# Editing a nanobody against an HPt domain-containing protein

The target, an HPt domain-containing protein from a Planctomycetota bacterium: MRAPAYRTLQGHIMRELIHPQTLQQLIDAVGIESTHEIADALKQTLIDFRDALPNMNAEEMGKRAHALKGSTSYLGTEALQQRAIAADTAHKDGDEALMREQLQALAALVDPSLAALDQALKDNSPP

The starting binder, a 113-residue nanobody (VHH): DVQLQASGGGSVQAGGSLRLSCVASQNIDNFLRMGWYRQVPGSQRERVALIGSFSTRYAGSVEGRFTISRDNAKNSIYLQMNNLKPEDSAVYYCRALGPRIYWGQGTQVTVSS

In silico complex, binder last:
Amino acid sequence: MRAPAYRTLQGHIMRELIHPQTLQQLIDAVGIESTHEIADALKQTLIDFRDALPNMNAEEMGKRAHALKGSTSYLGTEALQQRAIAADTAHKDGDEALMREQLQALAALVDPSLAALDQALKDNSPP
Amino acid sequence: DVQLQASGGGSVQAGGSLRLSCVASQNIDNFLRMGWYRQVPGSQRERVALIGSFSTRYAGSVEGRFTISRDNAKNSIYLQMNNLKPEDSAVYYCRALGPRIYWGQGTQVTVSS
């Protein structure tokens, strides 16, 4: 029997969007100002990806899945990274339909992930 | 341990062209953004051109004359600089934005009247 994921995992869903330790590690390494610059670059990348996705062919989707796997790894955007990893794997397996499904799911997570990232960055703002 | 190696600087007369290259020690798909910056002695480093996965941006003073491009197979970005002016003389630096901020060594561009 599968547990109802959405009701019982609301707090878990929030943790899945942003992994706070990963974000803190970046802040510790480069400082909060540089972290904001990196976050702004990721936000623009994700928005541009979502807007371009309806017109991508399968070859471009594969290139983007691989790139997103790397670029979602260091700001703690864990739900986005999970989708990017799954899409990259599907591409390598030659499963175009699964790759497309995972990238569409990733695109749907962009707005909530960016909102969670903004909140996490506010929680780590200097006094 | 990311290394960025910039090259292609030199001396040219005004109106001339140069092409700068920056080779990264890893796959540049892993960076969110790369770009070129320049600095003259006594001034702050200024942004010249940026390149991301989907877009490019230019400083107003170079737009229309400079073109940034990337070649993922060679882990490189380039700056084609056309119609060079004496005010373009500077040390040019390659920069990458990823899990850290990475800078390359500078390459000197000198444009004489």
């Amino acid at each position: 029997m599968r547990a109802p994921a959405y009701r019982t995992l609301q707090g878990h869903i929030m943790r899945e969007l942003i992994h706070p330790q990963t974000l803190q590690q970046l802040i510790d390494a480069v400082g909060i100002e540089s972290t904001h610059e990196i976050a702004d670059a990721l936000k623009q990348t994700l928005i541009d990806f979502r807007d371009a996705l309806p017109n991508m062919n399968a070859e471009e989707m594969g290139k983007r899945a691989h790139a997103l796997k790397g670029s979602t790894s260091y700001l703690g955007t864990e739900a986005l990274q999970q989708r990017a990893i799954a899409a990259d794997t599907a591409h390598k397996d030659g499963d175009e339909a699964l790759m497309r499904e995972q990238l569409q799911a990733l695109a749907a997570l962009v707005d909530p992930s960016l909102a969670a990232l903004d909140q996490a960055l506010k929680d780590n703002s200097p006094p | 341990d990311v290394q960025l190696q910039a090259s292609g600087g030199g001396s040219v007369q005004a109106g001339g062209s140069l092409r700068l290259s920056c080779v990264a020690s890893q796959n540049i798909d892993n960076f969110l953004r790369m770009g070129w910056y320049r600095q003259v002695p006594g001034s702050q480093r200024e942004r010249v051109a940026l390149i991301g996965s989907f877009s490019t941006r230019y400083a107003g003073s170079v737009e229309g004359r400079f073109t940034i491009s990337r070649d993922n197979a060679k882990n490189s970005i380039y700056l084609q600089m056309n119609n060079l002016k004496p005010e373009d003389s500077a040390v040019y630096y390659c920069r990458a934005l990823g899990p850290r901020i990475y800078w390359g060594q500078g390459t000197q561009v000198t444009v004489s009247s």

The site is mostly helical. On the target, hydrophobic Ile38, Leu42 and Phe49 mix with charged Glu37, Asp48 and Arg64, while Met56 and Tyr74 sit in loops. The nanobody meets this surface with its three binding loops, CDR1, CDR2 and CDR3. Numbering runs sequentially along each chain and follows no antibody scheme.

Every structure and outcome here is a model's prediction, untested by experiment. Each design is made from, and compared with, the best so far, called the current lead.

## 1. Binder position 30, CDR1

Does p.Asn30Phe reduce how well the binder holds onto the target? No, the predicted hold becomes firmer. Asparagine only grazes the target's Tyr74. Phenylalanine packs against target Gly70 and Tyr74, and its backbone hydrogen-bonds to that tyrosine. Glycine's lack of a side chain probably leaves room for the ring. The edit is kept.

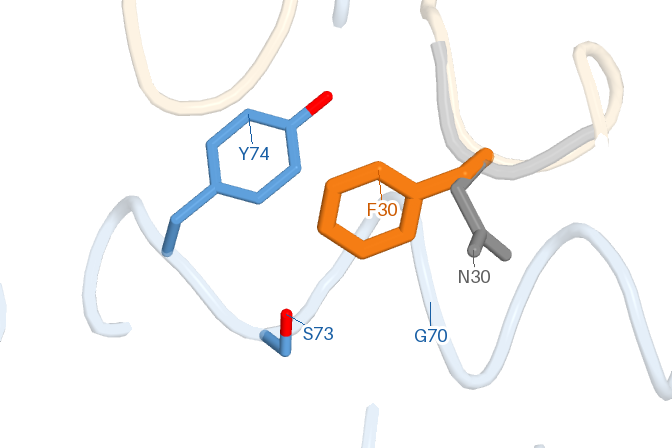
The p.Asn30Phe edit near Gly70, Ser73 and Tyr74, with the old side chain gray, the new one orange and target residues blue. The close-ups each come from a single predicted structure, whose polar contacts are dashed; the text counts only contacts that most of the models share.

## 2. Binder position 54, CDR2

What does p.Phe54Gln do to recognition of the target? Predicted recognition suffers badly. Phenylalanine lies against the target's Asp48, Phe49, Ala52, Met56 and Arg64, whereas the glutamine design has no reliable placement. A polar amide is probably a poor substitute in this largely nonpolar pocket. Phe54 stays.

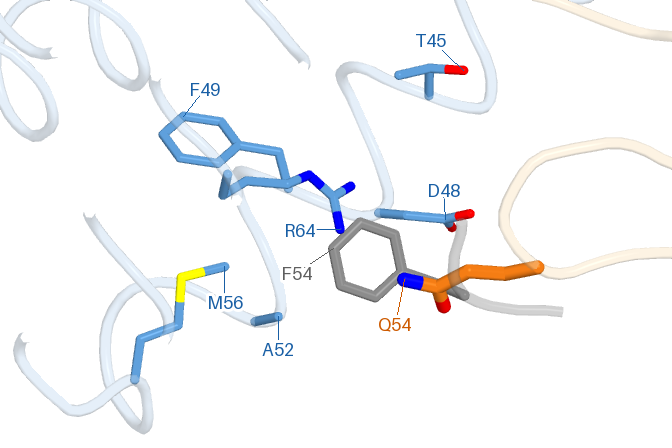
The p.Phe54Gln edit among target Thr45, Asp48, Phe49, Ala52, Met56 and Arg64.

## 3. Binder positions 54 and 57, CDR2

Is p.Phe54Tyr/p.Arg57Asp worse at binding than the current lead? Yes, it is predicted to be far worse, with no trustworthy bound structure. Tyrosine adds a hydroxyl to the pocket-filling ring, while aspartate reverses the charge of a residue with no consistent target contact. Either could be responsible, and both are dropped.

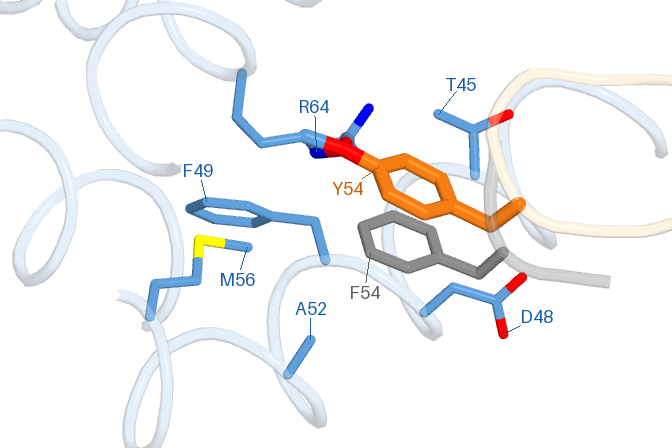
The p.Phe54Tyr edit among target Thr45, Asp48, Phe49, Ala52, Met56 and Arg64.

## 4. Binder position 100, CDR3

If p.Arg100Val were built, would it beat the current lead? Probably not; it is expected to fall far short. Arginine rests against the target's Ala29, and with valine the model cannot settle on a complex. That modest contact hardly explains so large a loss. Arg100 remains.

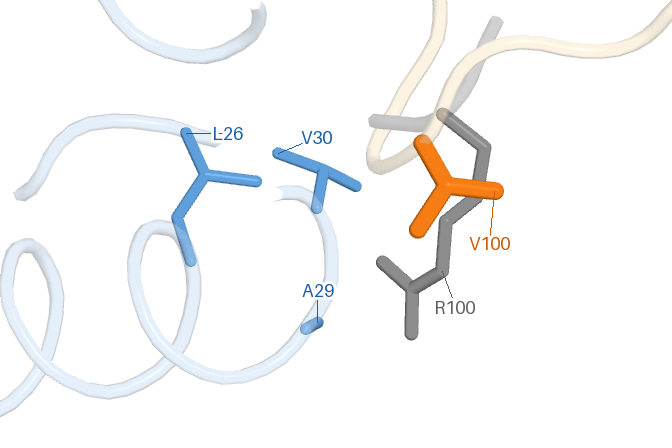
The p.Arg100Val edit near target Leu26, Ala29 and Val30.

## 5. Binder position 97, CDR3

Does p.Leu97His loosen the binder's hold? Yes, the predicted hold is greatly reduced. Leucine packs against the target's Glu37 and Ile38, but the histidine design finds no dependable position. A flat, polar ring probably fits this helix face less well than a branched hydrocarbon. Leu97 is retained.

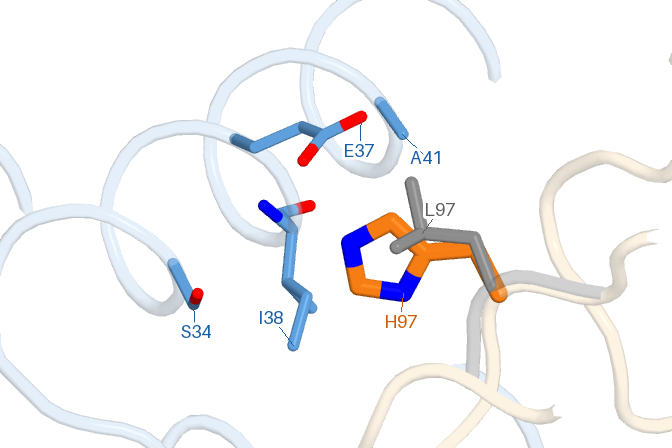
The p.Leu97His edit, laid onto the earlier design's pose, near target Ser34, Glu37, Ile38 and Ala41.

## 6. Binder positions 54 and 99, CDR2 and CDR3

How does p.Phe54Leu/p.Pro99Leu affect recognition? Predicted recognition suffers severely, leaving the binder's placement uncertain. The design replaces both the ring beside the target's Phe49 and the proline against target Tyr74. Hydrophobicity alone seems insufficient, though this pair cannot show which edit matters more. Neither is kept.

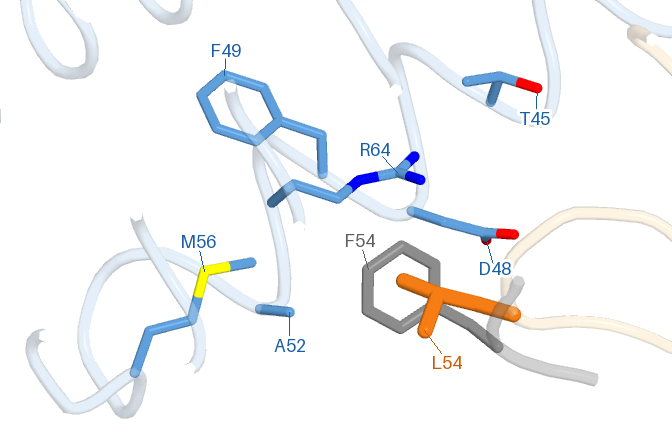
The p.Phe54Leu edit among target Thr45, Asp48, Phe49, Ala52, Met56 and Arg64.

## 7. Binder position 29, CDR1

Is p.Asp29Glu a worse binder than the current lead? No, it is predicted to be about equivalent. Aspartate brushes the target's Ala67, and the longer glutamate also brushes His66. The binder's Phe30 meanwhile trades packing on target Tyr74 for His66. Keeping the charge at such a light contact plausibly changes little. Asp29 stays.

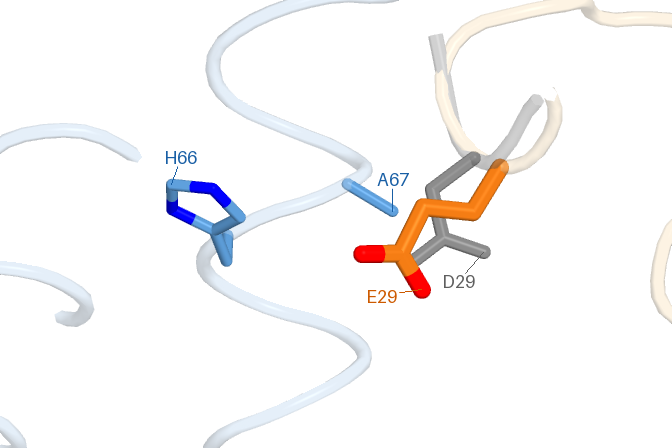
The p.Asp29Glu edit beside target His66 and Ala67.

## 8. Binder position 99, CDR3

Would p.Pro99Glu, once built, outdo the current lead? Probably not; it is expected to fall short. Glutamate still packs on the target's Tyr74, but binder Phe30 shifts from that tyrosine to target His66 and Ala67, and binder Arg100 loses target Ala29. Proline's rigidity may help position the loop, and it is retained.

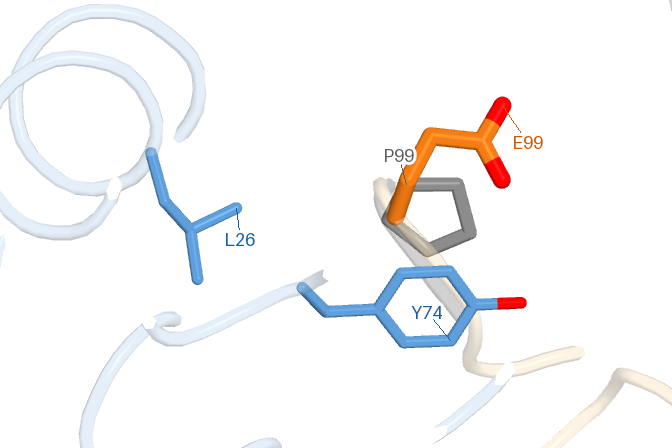
The p.Pro99Glu edit near target Leu26 and Tyr74.

## 9. Binder position 98, CDR3

Does p.Gly98Phe weaken the hold on the target? Yes, the modelled hold drops sharply. Glycine lightly touches the target's Ile38 and Tyr74, and with phenylalanine no convincing complex emerges. There may be no room for a ring, or the loop may need glycine's backbone freedom. The edit is discarded.

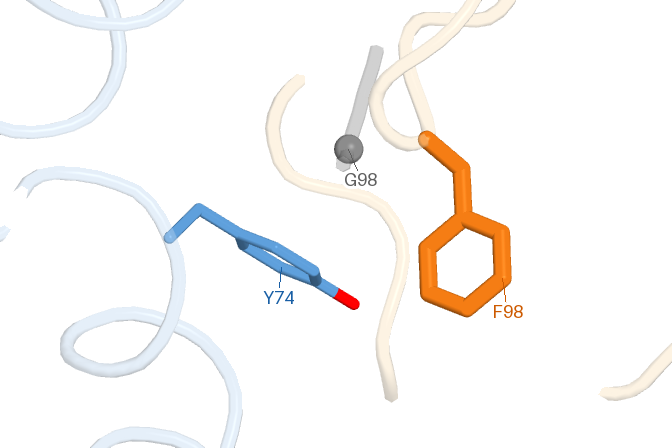
The p.Gly98Phe edit beside target Tyr74.

## 10. Binder position 32, CDR1

What is the effect of p.Leu32Val on recognition? Predicted recognition improves. Leucine packs against the target's Ala41, Leu42, Thr45, Ser71 and Tyr74. Valine keeps all of these except Thr45 and gains a backbone hydrogen bond to Tyr74. A shorter, still nonpolar side chain may let the loop sit closer. Val32 joins Phe30 in the current lead.

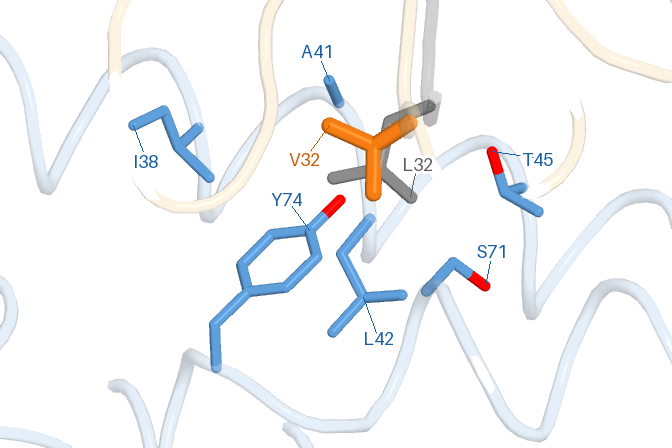
The p.Leu32Val edit among target Ile38, Ala41, Leu42, Thr45, Ser71 and Tyr74.

## 11. Binder position 98, CDR3

Is p.Gly98Pro worse at binding than the current lead? Yes, far worse in the prediction. Glycine skims the target's Leu26, Ile38 and Tyr74, while the proline design cannot be placed reliably. Proline, like phenylalanine, adds bulk and restricts the backbone, so crowding or strain could explain both results. Gly98 stays.

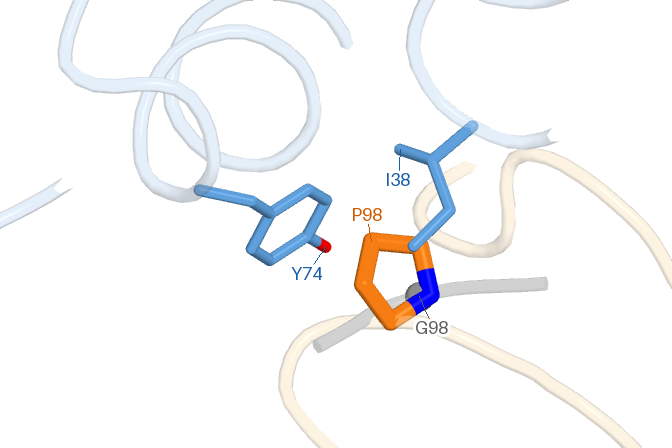
The p.Gly98Pro edit near target Ile38 and Tyr74.

## 12. Binder positions 52 and 53, CDR2

Assuming p.Gly52Asn/p.Ser53Pro were built, would it beat the current lead? Most likely yes, the model predicts. Where glycine has no lasting contact, asparagine hydrogen-bonds to the target's Thr45 and Asp48 and packs on Thr45. Serine's hydrogen bond to target Arg64 gives way to a backbone bond and packing from proline.

Elsewhere, binder Val32 gains a backbone hydrogen bond to target Thr45, binder Phe54 packs on that threonine, and binder Arg33 forms a salt bridge with target Glu37. Added polar bonds and a stiffer loop could both help, so the credit belongs to the pair. Both edits are kept.

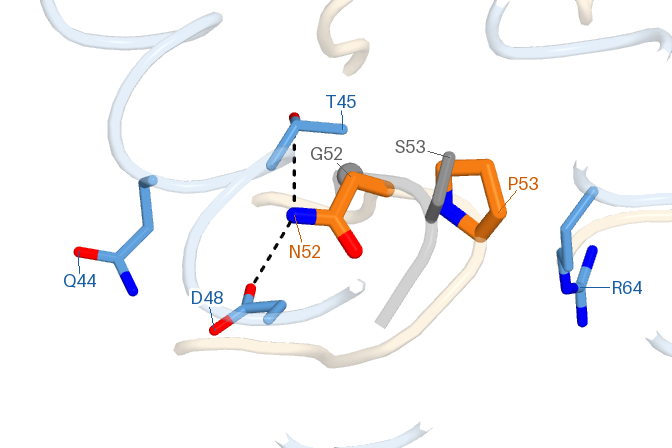
The p.Gly52Asn/p.Ser53Pro edits near target Gln44, Thr45, Asp48 and Arg64.

## 13. Binder position 95, CDR3

Does p.Arg95Lys reduce the binder's grip? No, the predicted grip becomes firmer. Both residues are positive and form a salt bridge with the target's Glu37. Binder Arg33 loses its own bridge to that glutamate, and binder Val32 swaps packing on target Tyr74 for Thr45. These shifts do not clearly explain the gain. Lys95 is carried forward.

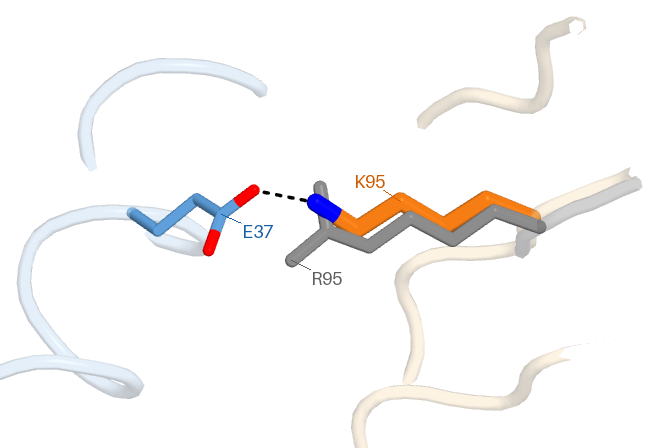
The p.Arg95Lys edit beside target Glu37.

## 14. Binder position 32, CDR1

How does p.Val32Ser change recognition? Predicted recognition suffers. Serine keeps the backbone hydrogen bonds to the target's Thr45 and Tyr74, and still touches Ala41 and Leu42, but loses valine's packing on Thr45 and Ser71. Binder Phe54 also loses target Leu68, although binder Leu97 gains target Ala41. If leucine is too long here, serine seems too small or polar. Val32 remains.

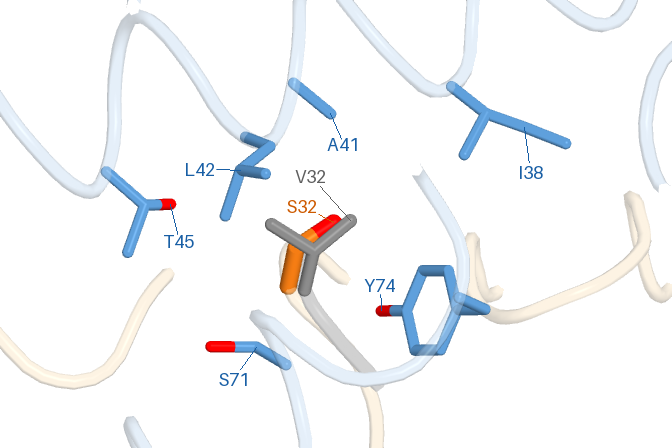
The p.Val32Ser edit among target Ile38, Ala41, Leu42, Thr45, Ser71 and Tyr74.

## 15. Binder position 33, CDR1

Does p.Arg33Tyr bind less well than the current lead? Yes, it is predicted to be much worse. Arginine packs on the target's Ala41, and the tyrosine design yields no credible complex. The rigid ring may fit poorly, or losing a positive charge near target Glu37 may matter. Arg33 stays.

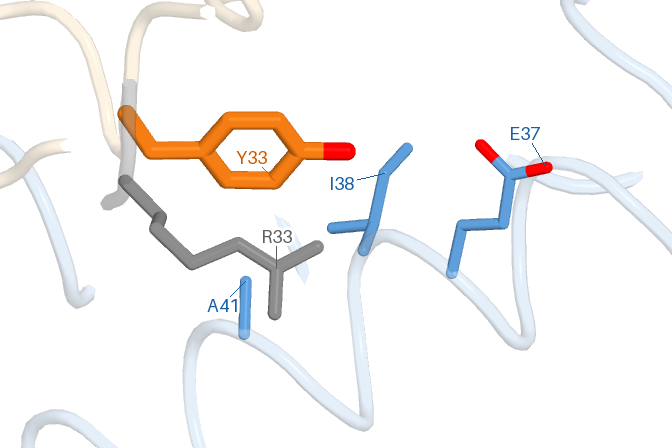
The p.Arg33Tyr edit near target Glu37, Ile38 and Ala41.

## 16. Binder position 99, CDR3

If p.Pro99Lys were made, would it surpass the current lead? Probably not; its expected binding is weaker. Lysine packs on the target's Tyr74 as proline does, so the contacts offer no explanation. With both charges now faring worse, the loss of proline's shape is a plausible common cause. The edit is dropped.

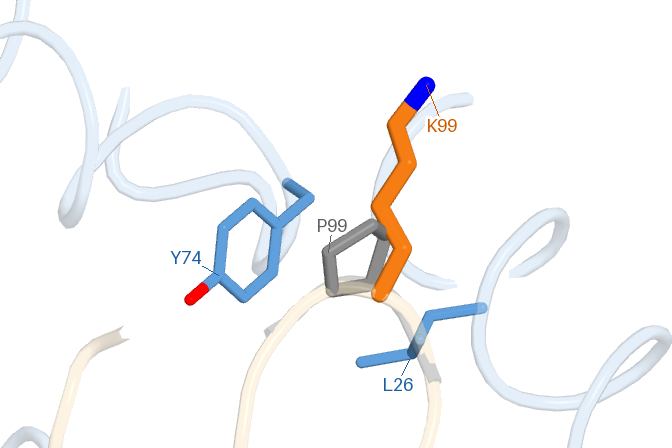
The p.Pro99Lys edit near target Leu26 and Tyr74.

## 17. Binder position 55, CDR2

Does p.Ser55Thr lessen the binder's hold? No, the predicted hold is essentially unaffected. Serine both touches and hydrogen-bonds to the target's Asp48, while threonine only touches it. That bond may contribute little, or the added methyl may compensate. Ser55 is retained.

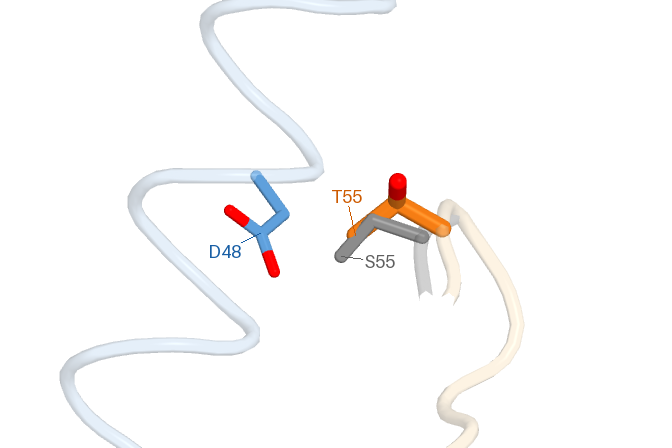
The p.Ser55Thr edit beside target Asp48.

## 18. Binder position 54, CDR2

What does p.Phe54Leu alone do to recognition? Predicted recognition suffers. Leucine keeps the target's Asp48 and Arg64 but loses Thr45, Phe49, Met56 and Leu68. Binder Val32 and Asn52 also lose contacts with target Thr45, while binder Pro53 gains one and Val32 regains packing on target Tyr74. Leucine apparently cannot fill the pocket as the ring does. Phe54 stays.

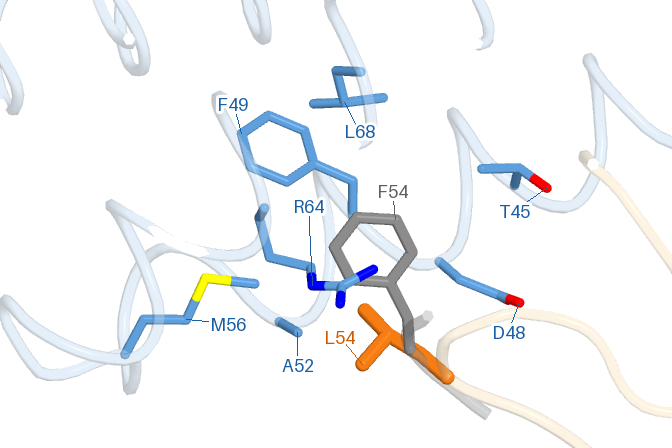
The p.Phe54Leu edit among target Thr45, Asp48, Phe49, Ala52, Met56, Arg64 and Leu68.

## 19. Binder position 99, CDR3

Is p.Pro99Leu alone worse at binding than the current lead? Yes, it is predicted to be worse. Leucine still meets the target's Tyr74. Binder Val32 gains packing on that tyrosine but loses its backbone bond to it, along with packing on target Thr45. Acidic, basic and nonpolar replacements all fall short, suggesting that proline's geometry matters. Pro99 remains.

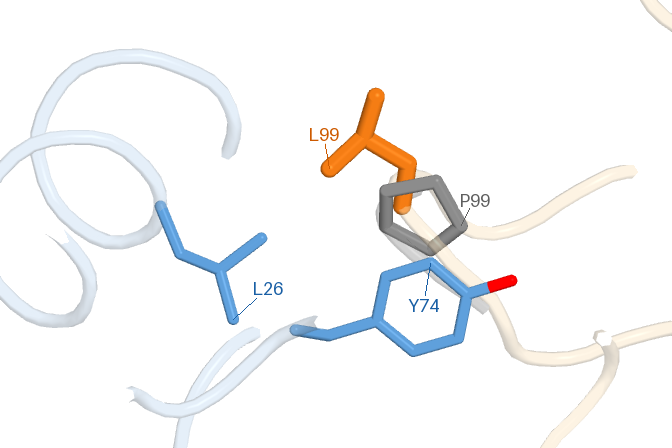
The p.Pro99Leu edit near target Leu26 and Tyr74.

## What this target wants from a binder

The best design overall is design 13, carrying p.Asn30Phe/p.Leu32Val/p.Gly52Asn/p.Ser53Pro/p.Arg95Lys. It is predicted to bind far better than the starting nanobody, and its interface is modelled with confidence.

Its sequence: DVQLQASGGGSVQAGGSLRLSCVASQNIDFFVRMGWYRQVPGSQRERVALINPFSTRYAGSVEGRFTISRDNAKNSIYLQMNNLKPEDSAVYYCKALGPRIYWGQGTQVTVSS

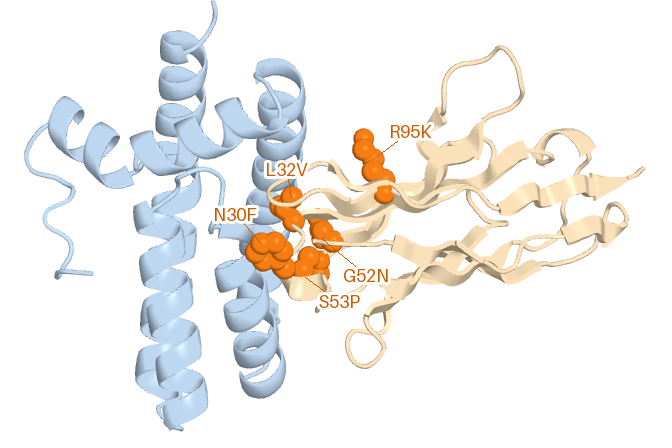
The final complex, with the target pale blue, the binder pale orange and side chains that differ from the start as orange spheres.

In CDR1, the predictions favor aromatic Phe30 against the target's Tyr74 and compact, nonpolar Val32 against target Ala41, Leu42, Thr45 and Ser71. Both also bond to Tyr74 through their backbones.

In CDR2, they favor Phe54 filling the pocket lined by the target's Phe49, Met56 and Leu68. The binder's Asn52 and Pro53, supported only as a pair, supply hydrogen bonds to target Thr45, Asp48 and Arg64. Binder Arg57, never edited alone, ends up touching target Gln44 and forming a salt bridge with Asp48.

In CDR3, they favor positive Lys95 opposite the target's Glu37, nonpolar Leu97 against target Ile38, and an intact Gly98 and Pro99 beside target Tyr74.

Conservative edits at binder positions 29 and 55 make little predicted difference. The predictions argue against a smaller or polar residue at 54, serine at 32, histidine at 97, bulk or rigidity at 98, and giving up Pro99. They also favor keeping the binder's Arg33 and Arg100, whose modest contacts understate the predicted cost of the replacements tried.